# Fitting a nanobody to a SiaC family protein

A surface that mixes exposed phenylalanines with charged and polar groups poses a chemical problem: a binder has to cover the oily rings without depriving their neighbours of hydrogen bonds. Here that surface is a mostly helical site on a SiaC family regulatory phosphoprotein domain-containing protein from Cytophagales. No affinity measurements underlie what follows; structures and outcomes alike are computed predictions.

Target: MISAINYSINPAIVSLLADQFIEPTLNTPYVKYEKRSNYLVIKGTSTRDNMDHFYDRVMGEFKRNIKSKNTGVLHLNFKTFNTSTAKVLFDLFRYLRDAQYAGQRVAIQWDVYDSEPEMVDTARDFAELFDLKIKIK

Starting nanobody: QVQLQESGGGLVQAGGSLRLSCAASGSDFIVLGMGWYRQAPGKLRELVAAIDVLGGTNYADSVKGRFTISRDNAKNTVYLQMNSLKAEDTAVYYCNAKVLIGPRTLNYWGQGTQVTVSS

Predicted structure:
């Protein structure tokens, strides 16, 4: 009762507000957000329709806290993603470029599944397009 | 997939102007950048002008000050305004689009449009 009533909409949204995580599904990723350190982890498959709605709150909080704390750490480990996720990443990386140009500290690590080696090219393309340093592993 | 439709080529006298356009159409893609390349007979295809989704532009030295690239993001369309045309600008002009489809970056090319500058 307390968790459902206090948040009224979705238990996964509650986990985002409290330095918690979202459990993965077949088509949505694991998400971990550590508010104090402004550290965002996204891992797995990101292919549900309208992934912008899935990411809206966590991306908003991550971006806002980069501005207020002058730092953000992003850790990506996608198995795969669809174009709606690509749009979210495009918007996020544009924000990160602007934040870095404004002197804010941005650290990005993109881990690649052994089974998806082509993701290296995608990470490099994002780094080049947005003029961001990405540690690719 | 993505299809590119070019228009605006033709025959023009030296000193004249032409405006090329290229529209990207299809489903489920993000345009990262668009541009124009050209190829004259017996020569390699060369970049003329490009504009990325962030507004950054790049021009070949031979066209700076004469050609202007611009885009309409809502229509996924790029334009090349070509002024003060010279005989050496005669070539087939190809539209290029770099797009993102899911996790993959892909390059698409138009069919080419002929620009001929007569003296």
């Amino acid at each position: 009762m307390i968790s459902a009533i206090n948040y009224s909409i979705n238990p996964a949204i509650v986990s985002l507000l409290a330095d918690q995580f979202i459990e993965p599904t077949l088509n949505t990723p694991y998400v971990k957000y550590e508010k104090r350190s402004n550290y965002l982890v996204i891992k797995g498959t990101s292919t549900r329709d309208n992934m912008d709605h899935f990411y809206d709150r966590v991306m908003g909080e991550f971006k806002r806290n980069i501005k207020s704390k002058n730092t953000g750490v992003l850790h990506l480990n996608f198995k795969t993603f669809n174009t709606s996720t690509a749009k979210v990443l495009f918007d996020l990386f544009r924000y990160l470029r602007d934040a870095q140009y404004a002197g804010q500290r941005v650290a990005i690590q993109w881990d690649v599944y052994d089974s998806e080696p082509e993701m290296v090219d995608t990470a490099r393309d994002f780094a080049e397009l947005f003029d961001l340093k990405i540690k690719i592993k | 997939q993505v299809q590119l439709q070019e228009s605006g080529g033709g025959l023009v006298q030296a000193g004249g102007s032409l405006r090329l356009s290229c529209a990207a159409s299809g489903s489920d893609f993000i345009v990262l950048g668009m541009g124009w390349y050209r190829q004259a007979p017996g020569k390699l295809r060369e970049l003329v002008a490009a504009i990325d989704v962030l507004g950054g532009t790049n021009y070949a030295d031979s066209v700076k000050g004469r050609f202007t690239i611009s885009r309409d993001n809502a229509k996924n369309t790029v334009y090349l305004q070509m002024n003060s045309l010279k005989a050496e600008d005669t070539a087939v002009y190809y539209c290029n689009a770099k797009v993102l489809i899911g996790p993959r970056t892909l390059n698409y090319w138009g069919q080419g449009t002929q620009v001929t500058v007569s003296s």

Numbering runs sequentially along each chain, not by an antibody scheme. Each trial makes one or more replacements in the incumbent, the best nanobody so far.

## CDR3 against the target's loop and helices

Trial 1. The binder's Gly102 makes a backbone hydrogen bond to target Thr83. Does the G102H variant outperform the incumbent at binding?

Prediction: No, it underperforms by a wide margin. The complex cannot be modelled with confidence, so there are no new contacts to interpret. The loop may lack room for a ring here.

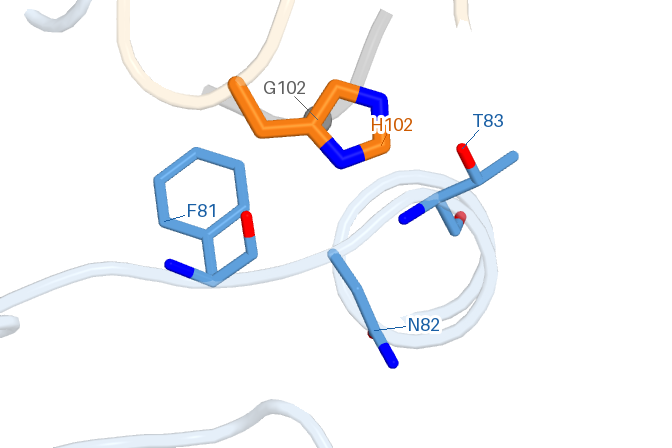
G102H, with the old residue in gray, the new one in orange, and target Phe81, Asn82 and Thr83 in blue. These views use one predicted model apiece and draw its polar contacts as dashes; the description keeps to bonds found in a majority of the models.

Trial 2. The binder's Thr105 rests against target Asp125 and hydrogen-bonds to it. Is T105S predicted to strengthen or weaken binding?

Prediction: It should strengthen binding, and it is carried forward. Serine keeps the hydrogen bond, while the packing against target Asp125 passes to binder Lys98. Removing a methyl group may let these polar partners settle together.

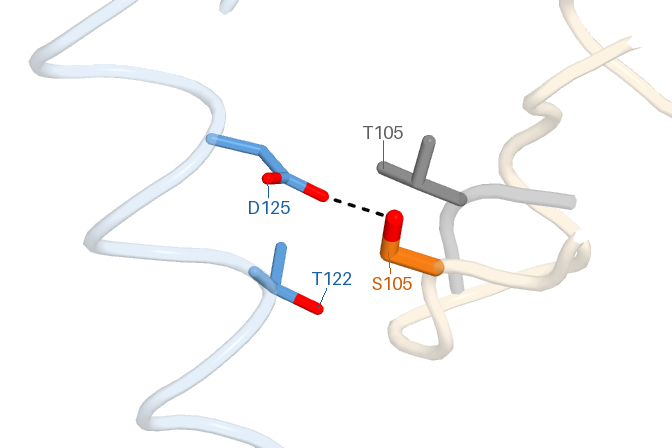
T105S beside target Thr122 and Asp125.

Trial 3. The binder's Leu100 lies against target Ala86 and Phe126. Is it true that L100S would leave binding unaffected?

Prediction: No, computed binding drops sharply. Serine only grazes target Thr83 and Ala86, and binder Asp28 loses a hydrogen bond to that threonine. A small hydroxyl side chain is probably poor cover for this nonpolar patch.

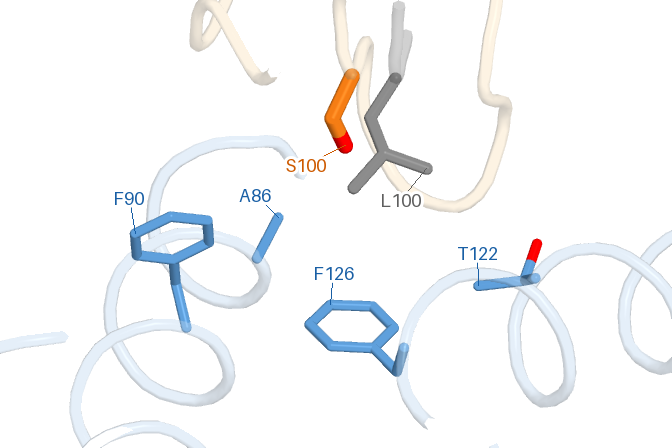
L100S among target Ala86, Phe90, Thr122 and Phe126.

Trial 4. The incumbent still has Leu100 on target Ala86 and Phe126. Does the L100Y variant outperform it?

Prediction: No, it does far worse. Tyrosine contacts target Phe81 and Thr122 and hydrogen-bonds to the Phe81 backbone. However, binder Pro103 leaves that phenylalanine, and binder Asp28 loses its backbone bond to target Thr83. The large ring seems to displace its neighbours.

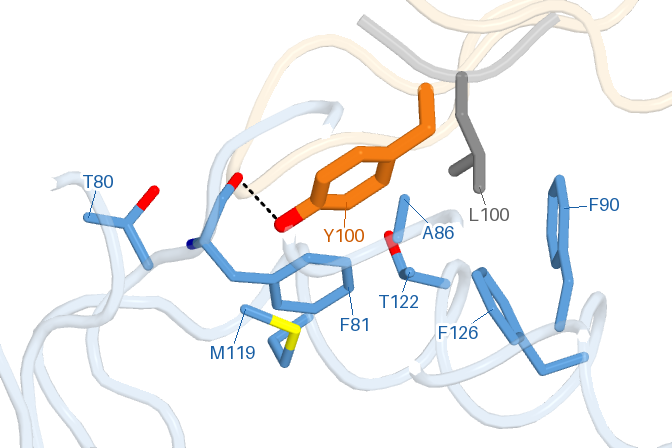
L100Y with target Phe81, Ala86, Thr122 and Phe126.

Trial 5. In the current incumbent, Gly102 only brushes target Phe81, Asn82, Thr83 and Ala86. Is G102N expected to strengthen or weaken binding?

Prediction: It is expected to weaken it. Asparagine settles against target Asn82, but the backbone bond from binder Asp28 to target Thr83 disappears. Together with the histidine result, this suggests that the loop needs glycine's small size or backbone freedom.

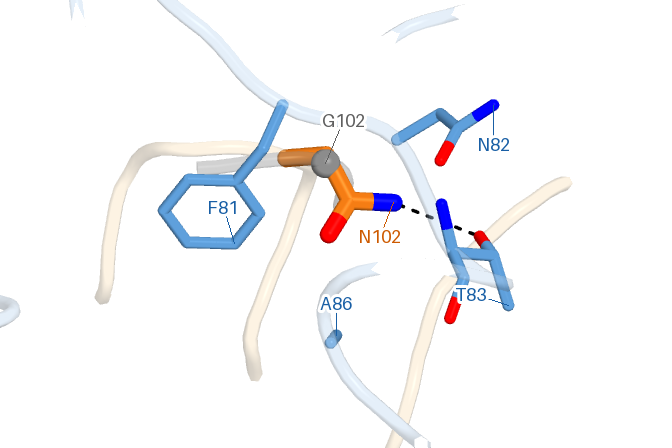
G102N near target Phe81, Asn82, Thr83 and Ala86.

Trial 6. The binder's Ser105 hydrogen-bonds to target Asp125. Would S105L leave binding unaffected?

Prediction: No, modelled binding falls steeply. Leucine touches target Asp125 without a hydrogen bond, and binder Lys98 no longer packs there. Covering a carboxylate with hydrocarbon while removing its partner is the likely cost.

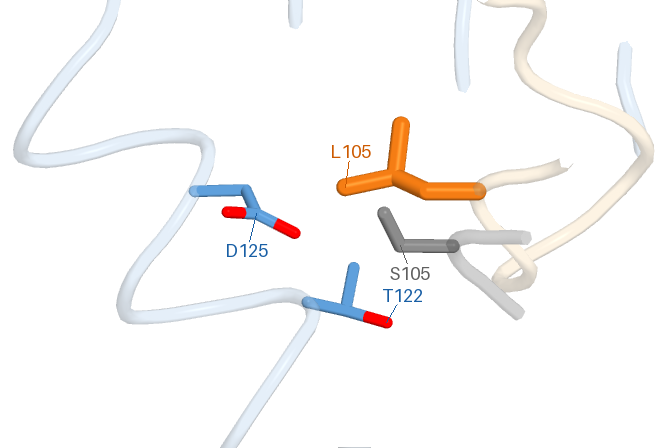
S105L next to target Thr122 and Asp125.

## CDR2 and the charges around the site

Trial 7. The binder's Leu54 sits on target Leu129 and Phe130. Does the L54Y variant outperform the incumbent?

Prediction: No, it underperforms. Tyrosine keeps both contacts and also reaches target Arg94 and Arg97, while binder Lys98 loses its packing against target Asp125. The contacts offer no clear explanation, though the ring might shift how the nanobody sits.

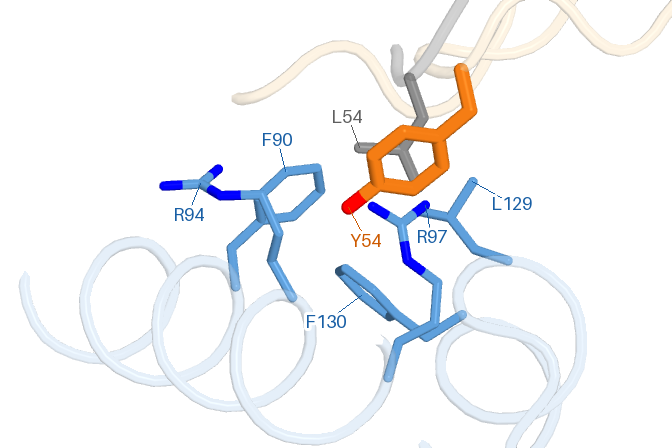
L54Y with target Arg94, Arg97, Leu129 and Phe130.

Trial 8. The binder's Asp28, in CDR1, leans on target Thr83 and hydrogen-bonds to it through both backbone and side chain. The binder's Lys98 packs against target Asp125 in a salt bridge. Is D28N+K98N predicted to strengthen or weaken binding?

Prediction: It is predicted to weaken it greatly. Binder Asn28 keeps only the backbone bond, and binder Asn98 hardly reaches target Asp125. The lost salt bridge is a plausible cause, but this trial cannot divide the blame between the replacements.

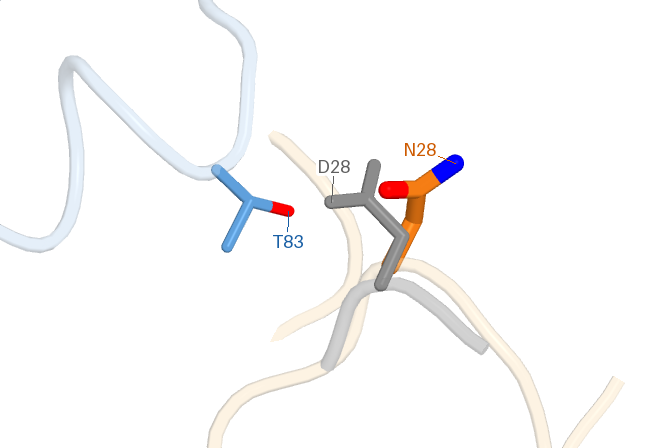
D28N beside target Thr83.

Trial 9. The binder's Leu54 covers target Leu129 and Phe130, and its Ser105 hydrogen-bonds to target Asp125. Is it true that L54E+S105K would leave binding unaffected?

Prediction: Yes, predicted binding is essentially unchanged, and the incumbent stays. Glutamate forms salt bridges with target Arg94 and Arg97, and lysine forms one with target Asp125. Meanwhile CDR2 gives up its packing on target Leu129 and Phe130. The new charge pairs may merely repay that loss and the cost of shedding water.

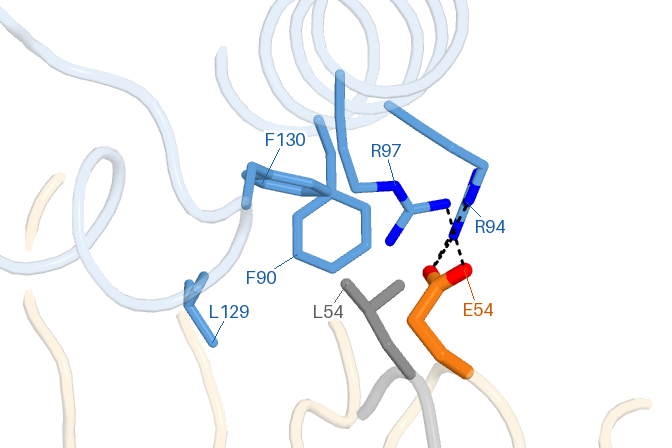
L54E facing target Arg94, Arg97, Leu129 and Phe130.

## The CDR3 tip and the aromatic patch

Trial 10. The binder's Val53 touches target Phe90 and Leu129. The binder's Pro103 touches target Phe81 and Met119 and makes a backbone hydrogen bond to target Thr122. Does the V53T+P103S variant outperform the incumbent?

Prediction: Yes, it outperforms, and both replacements are kept. Threonine preserves valine's contacts. Serine preserves proline's, adds packing and a hydrogen bond to target Thr80, and pairs backbone to backbone with target Phe81. Proline lacks the amide hydrogen that serine can donate, which may explain the gain, although neither replacement is tested alone.

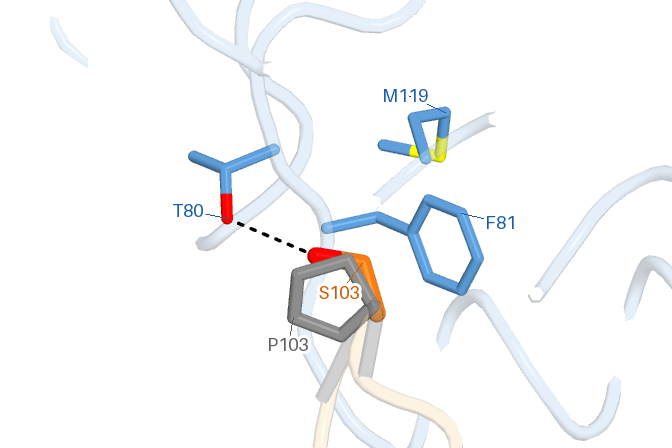
P103S against target Thr80, Phe81 and Met119.

Trial 11. The binder's Ser103 now engages target Thr80, Phe81, Met119 and Thr122. Should S103L strengthen or weaken binding?

Prediction: Modelled binding weakens. Leucine retains the backbone bonds and extends to target Glu116, but the hydrogen bond to target Thr80 is gone. That loss, or an awkward fit of the branched side chain, could outweigh the added packing.

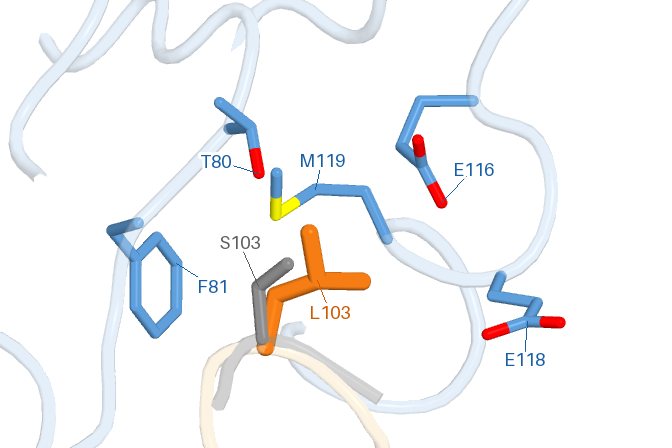
S103L among target Thr80, Phe81, Glu116 and Met119.

Trial 12. The binder's Leu100 at this stage rests on target Phe126. Would L100V leave binding unaffected?

Prediction: No, computed binding rises, and this variant becomes the incumbent. Valine only skims target Ala86, Thr122 and Phe126. Elsewhere, binder Asp28 gains a salt bridge to target Lys87, and binder Ser105 gains packing and a backbone bond to target Thr122, though binder Ser103 releases target Thr80 and Met119. Smaller than leucine or tyrosine and less polar than serine, valine may let the loops seat better while keeping the patch covered.

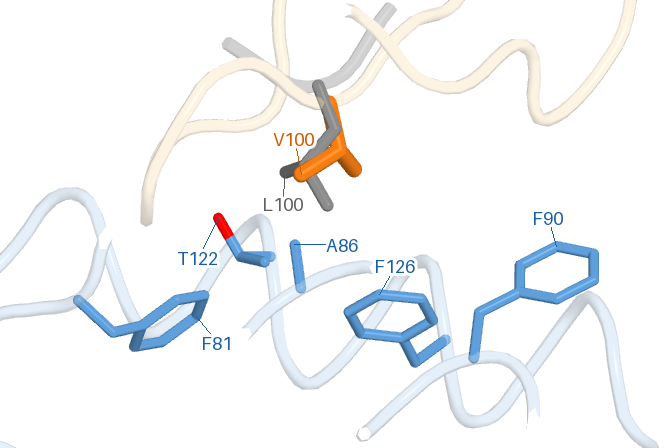
L100V with target Ala86, Phe90, Thr122 and Phe126.

Trial 13. The binder's Ser103 still lies on target Phe81, with backbone bonds to it and to target Thr122. Does the S103M variant outperform the incumbent?

Prediction: No, they perform alike, so serine stays. Methionine keeps these interactions and adds contact with target Thr80, Glu116 and Met119, to no evident benefit. Its flexible chain may fit more easily than leucine's, though the two are tried in different incumbents.

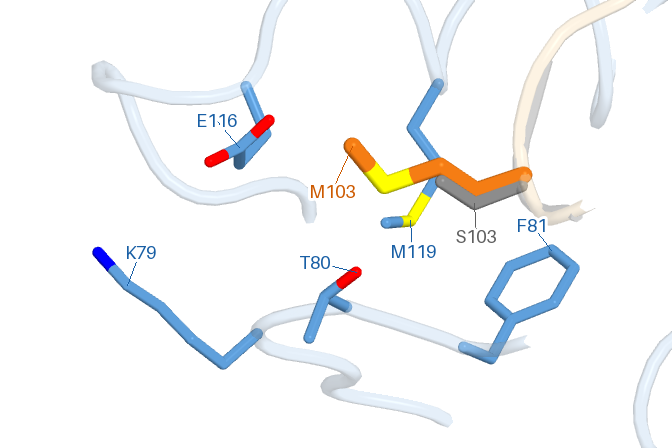
S103M near target Thr80, Phe81, Glu116 and Met119.

Trial 14. Starting again from binder Ser103 and its backbone bonds to target Phe81 and Thr122, is S103T predicted to strengthen or weaken binding?

Prediction: Neither; predicted binding stays about the same, and serine remains. Threonine packs against target Thr80, Phe81 and Met119 but loses the backbone pairing with Phe81. These changes perhaps cancel.

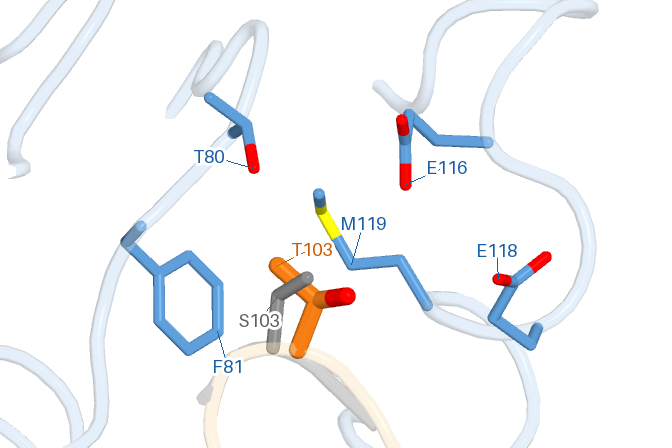
S103T beside target Thr80, Phe81 and Met119.

## Polar contacts of CDR1 and CDR3

Trial 15. The binder's Asp28 has packing and a backbone bond to target Thr83, plus a salt bridge to target Lys87. Is it true that D28Q would leave binding unaffected?

Prediction: Yes, essentially no change is expected, and the incumbent stands. Glutamine keeps only the backbone bond, while binder Arg104 gains a salt bridge to target Glu118. Either the new pair compensates or the old one contributes little.

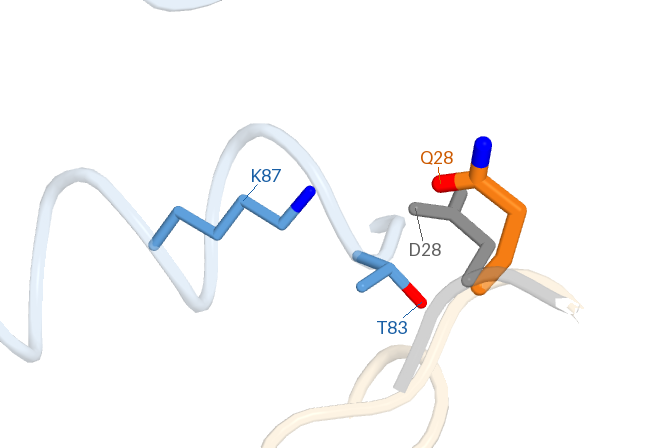
D28Q with target Thr83 and Lys87.

Trial 16. The binder's Ser105 hydrogen-bonds to target Asp125 and meets target Thr122 through packing and a backbone bond. Does the S105D variant outperform the incumbent?

Prediction: No, it underperforms badly. Aspartate keeps the contacts with target Thr122 but presses its negative charge against target Asp121 and Asp125, and binder Asp28 loses its salt bridge. Repulsion between carboxylates is the likeliest reason.

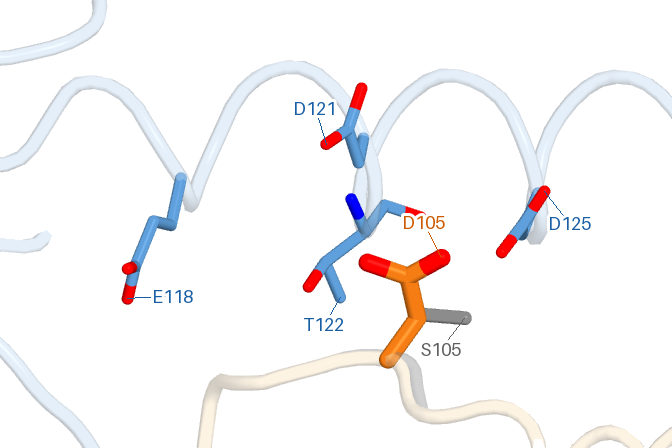
S105D among target Glu118, Asp121, Thr122 and Asp125.

## The whole interface

The best design carries V53T+L100V+P103S+T105S and is predicted to bind far better than the starting nanobody, with a confidently modelled interface.

Final nanobody: QVQLQESGGGLVQAGGSLRLSCAASGSDFIVLGMGWYRQAPGKLRELVAAIDTLGGTNYADSVKGRFTISRDNAKNTVYLQMNSLKAEDTAVYYCNAKVVIGSRSLNYWGQGTQVTVSS

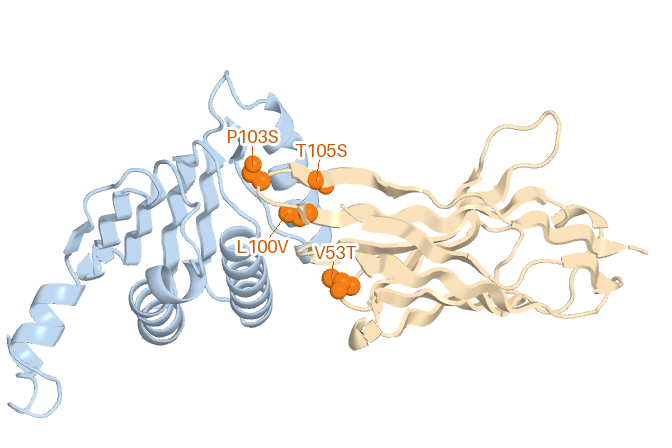
The final complex, with the target in pale blue, the binder in pale orange, and side chains that differ from the start as orange spheres.

The predictions favor a compact CDR3: a small nonpolar valine at binder position 100, glycine at 102, and serine at 105 to hydrogen-bond with target Asp125 alongside the salt bridge from binder Lys98. Position 103 appears to work mainly through its backbone, with serine, threonine and methionine faring alike.

Around that loop, binder Ile30, Leu32, Thr53 and Leu54 cover the nonpolar surface formed by target Ala86, Phe90, Leu129 and Phe130, although positions 30 and 32 are never varied. Binder position 28 holds target Thr83 through its backbone and accepts aspartate or glutamine.

The predictions disfavor histidine or asparagine at binder position 102, serine or tyrosine at 100, leucine or aspartate at 105, leucine at 103, tyrosine at 54, and asparagines at 28 and 98 together. On this target, added contact from a larger side chain appears to be worth less than letting the loops settle with their polar groups paired.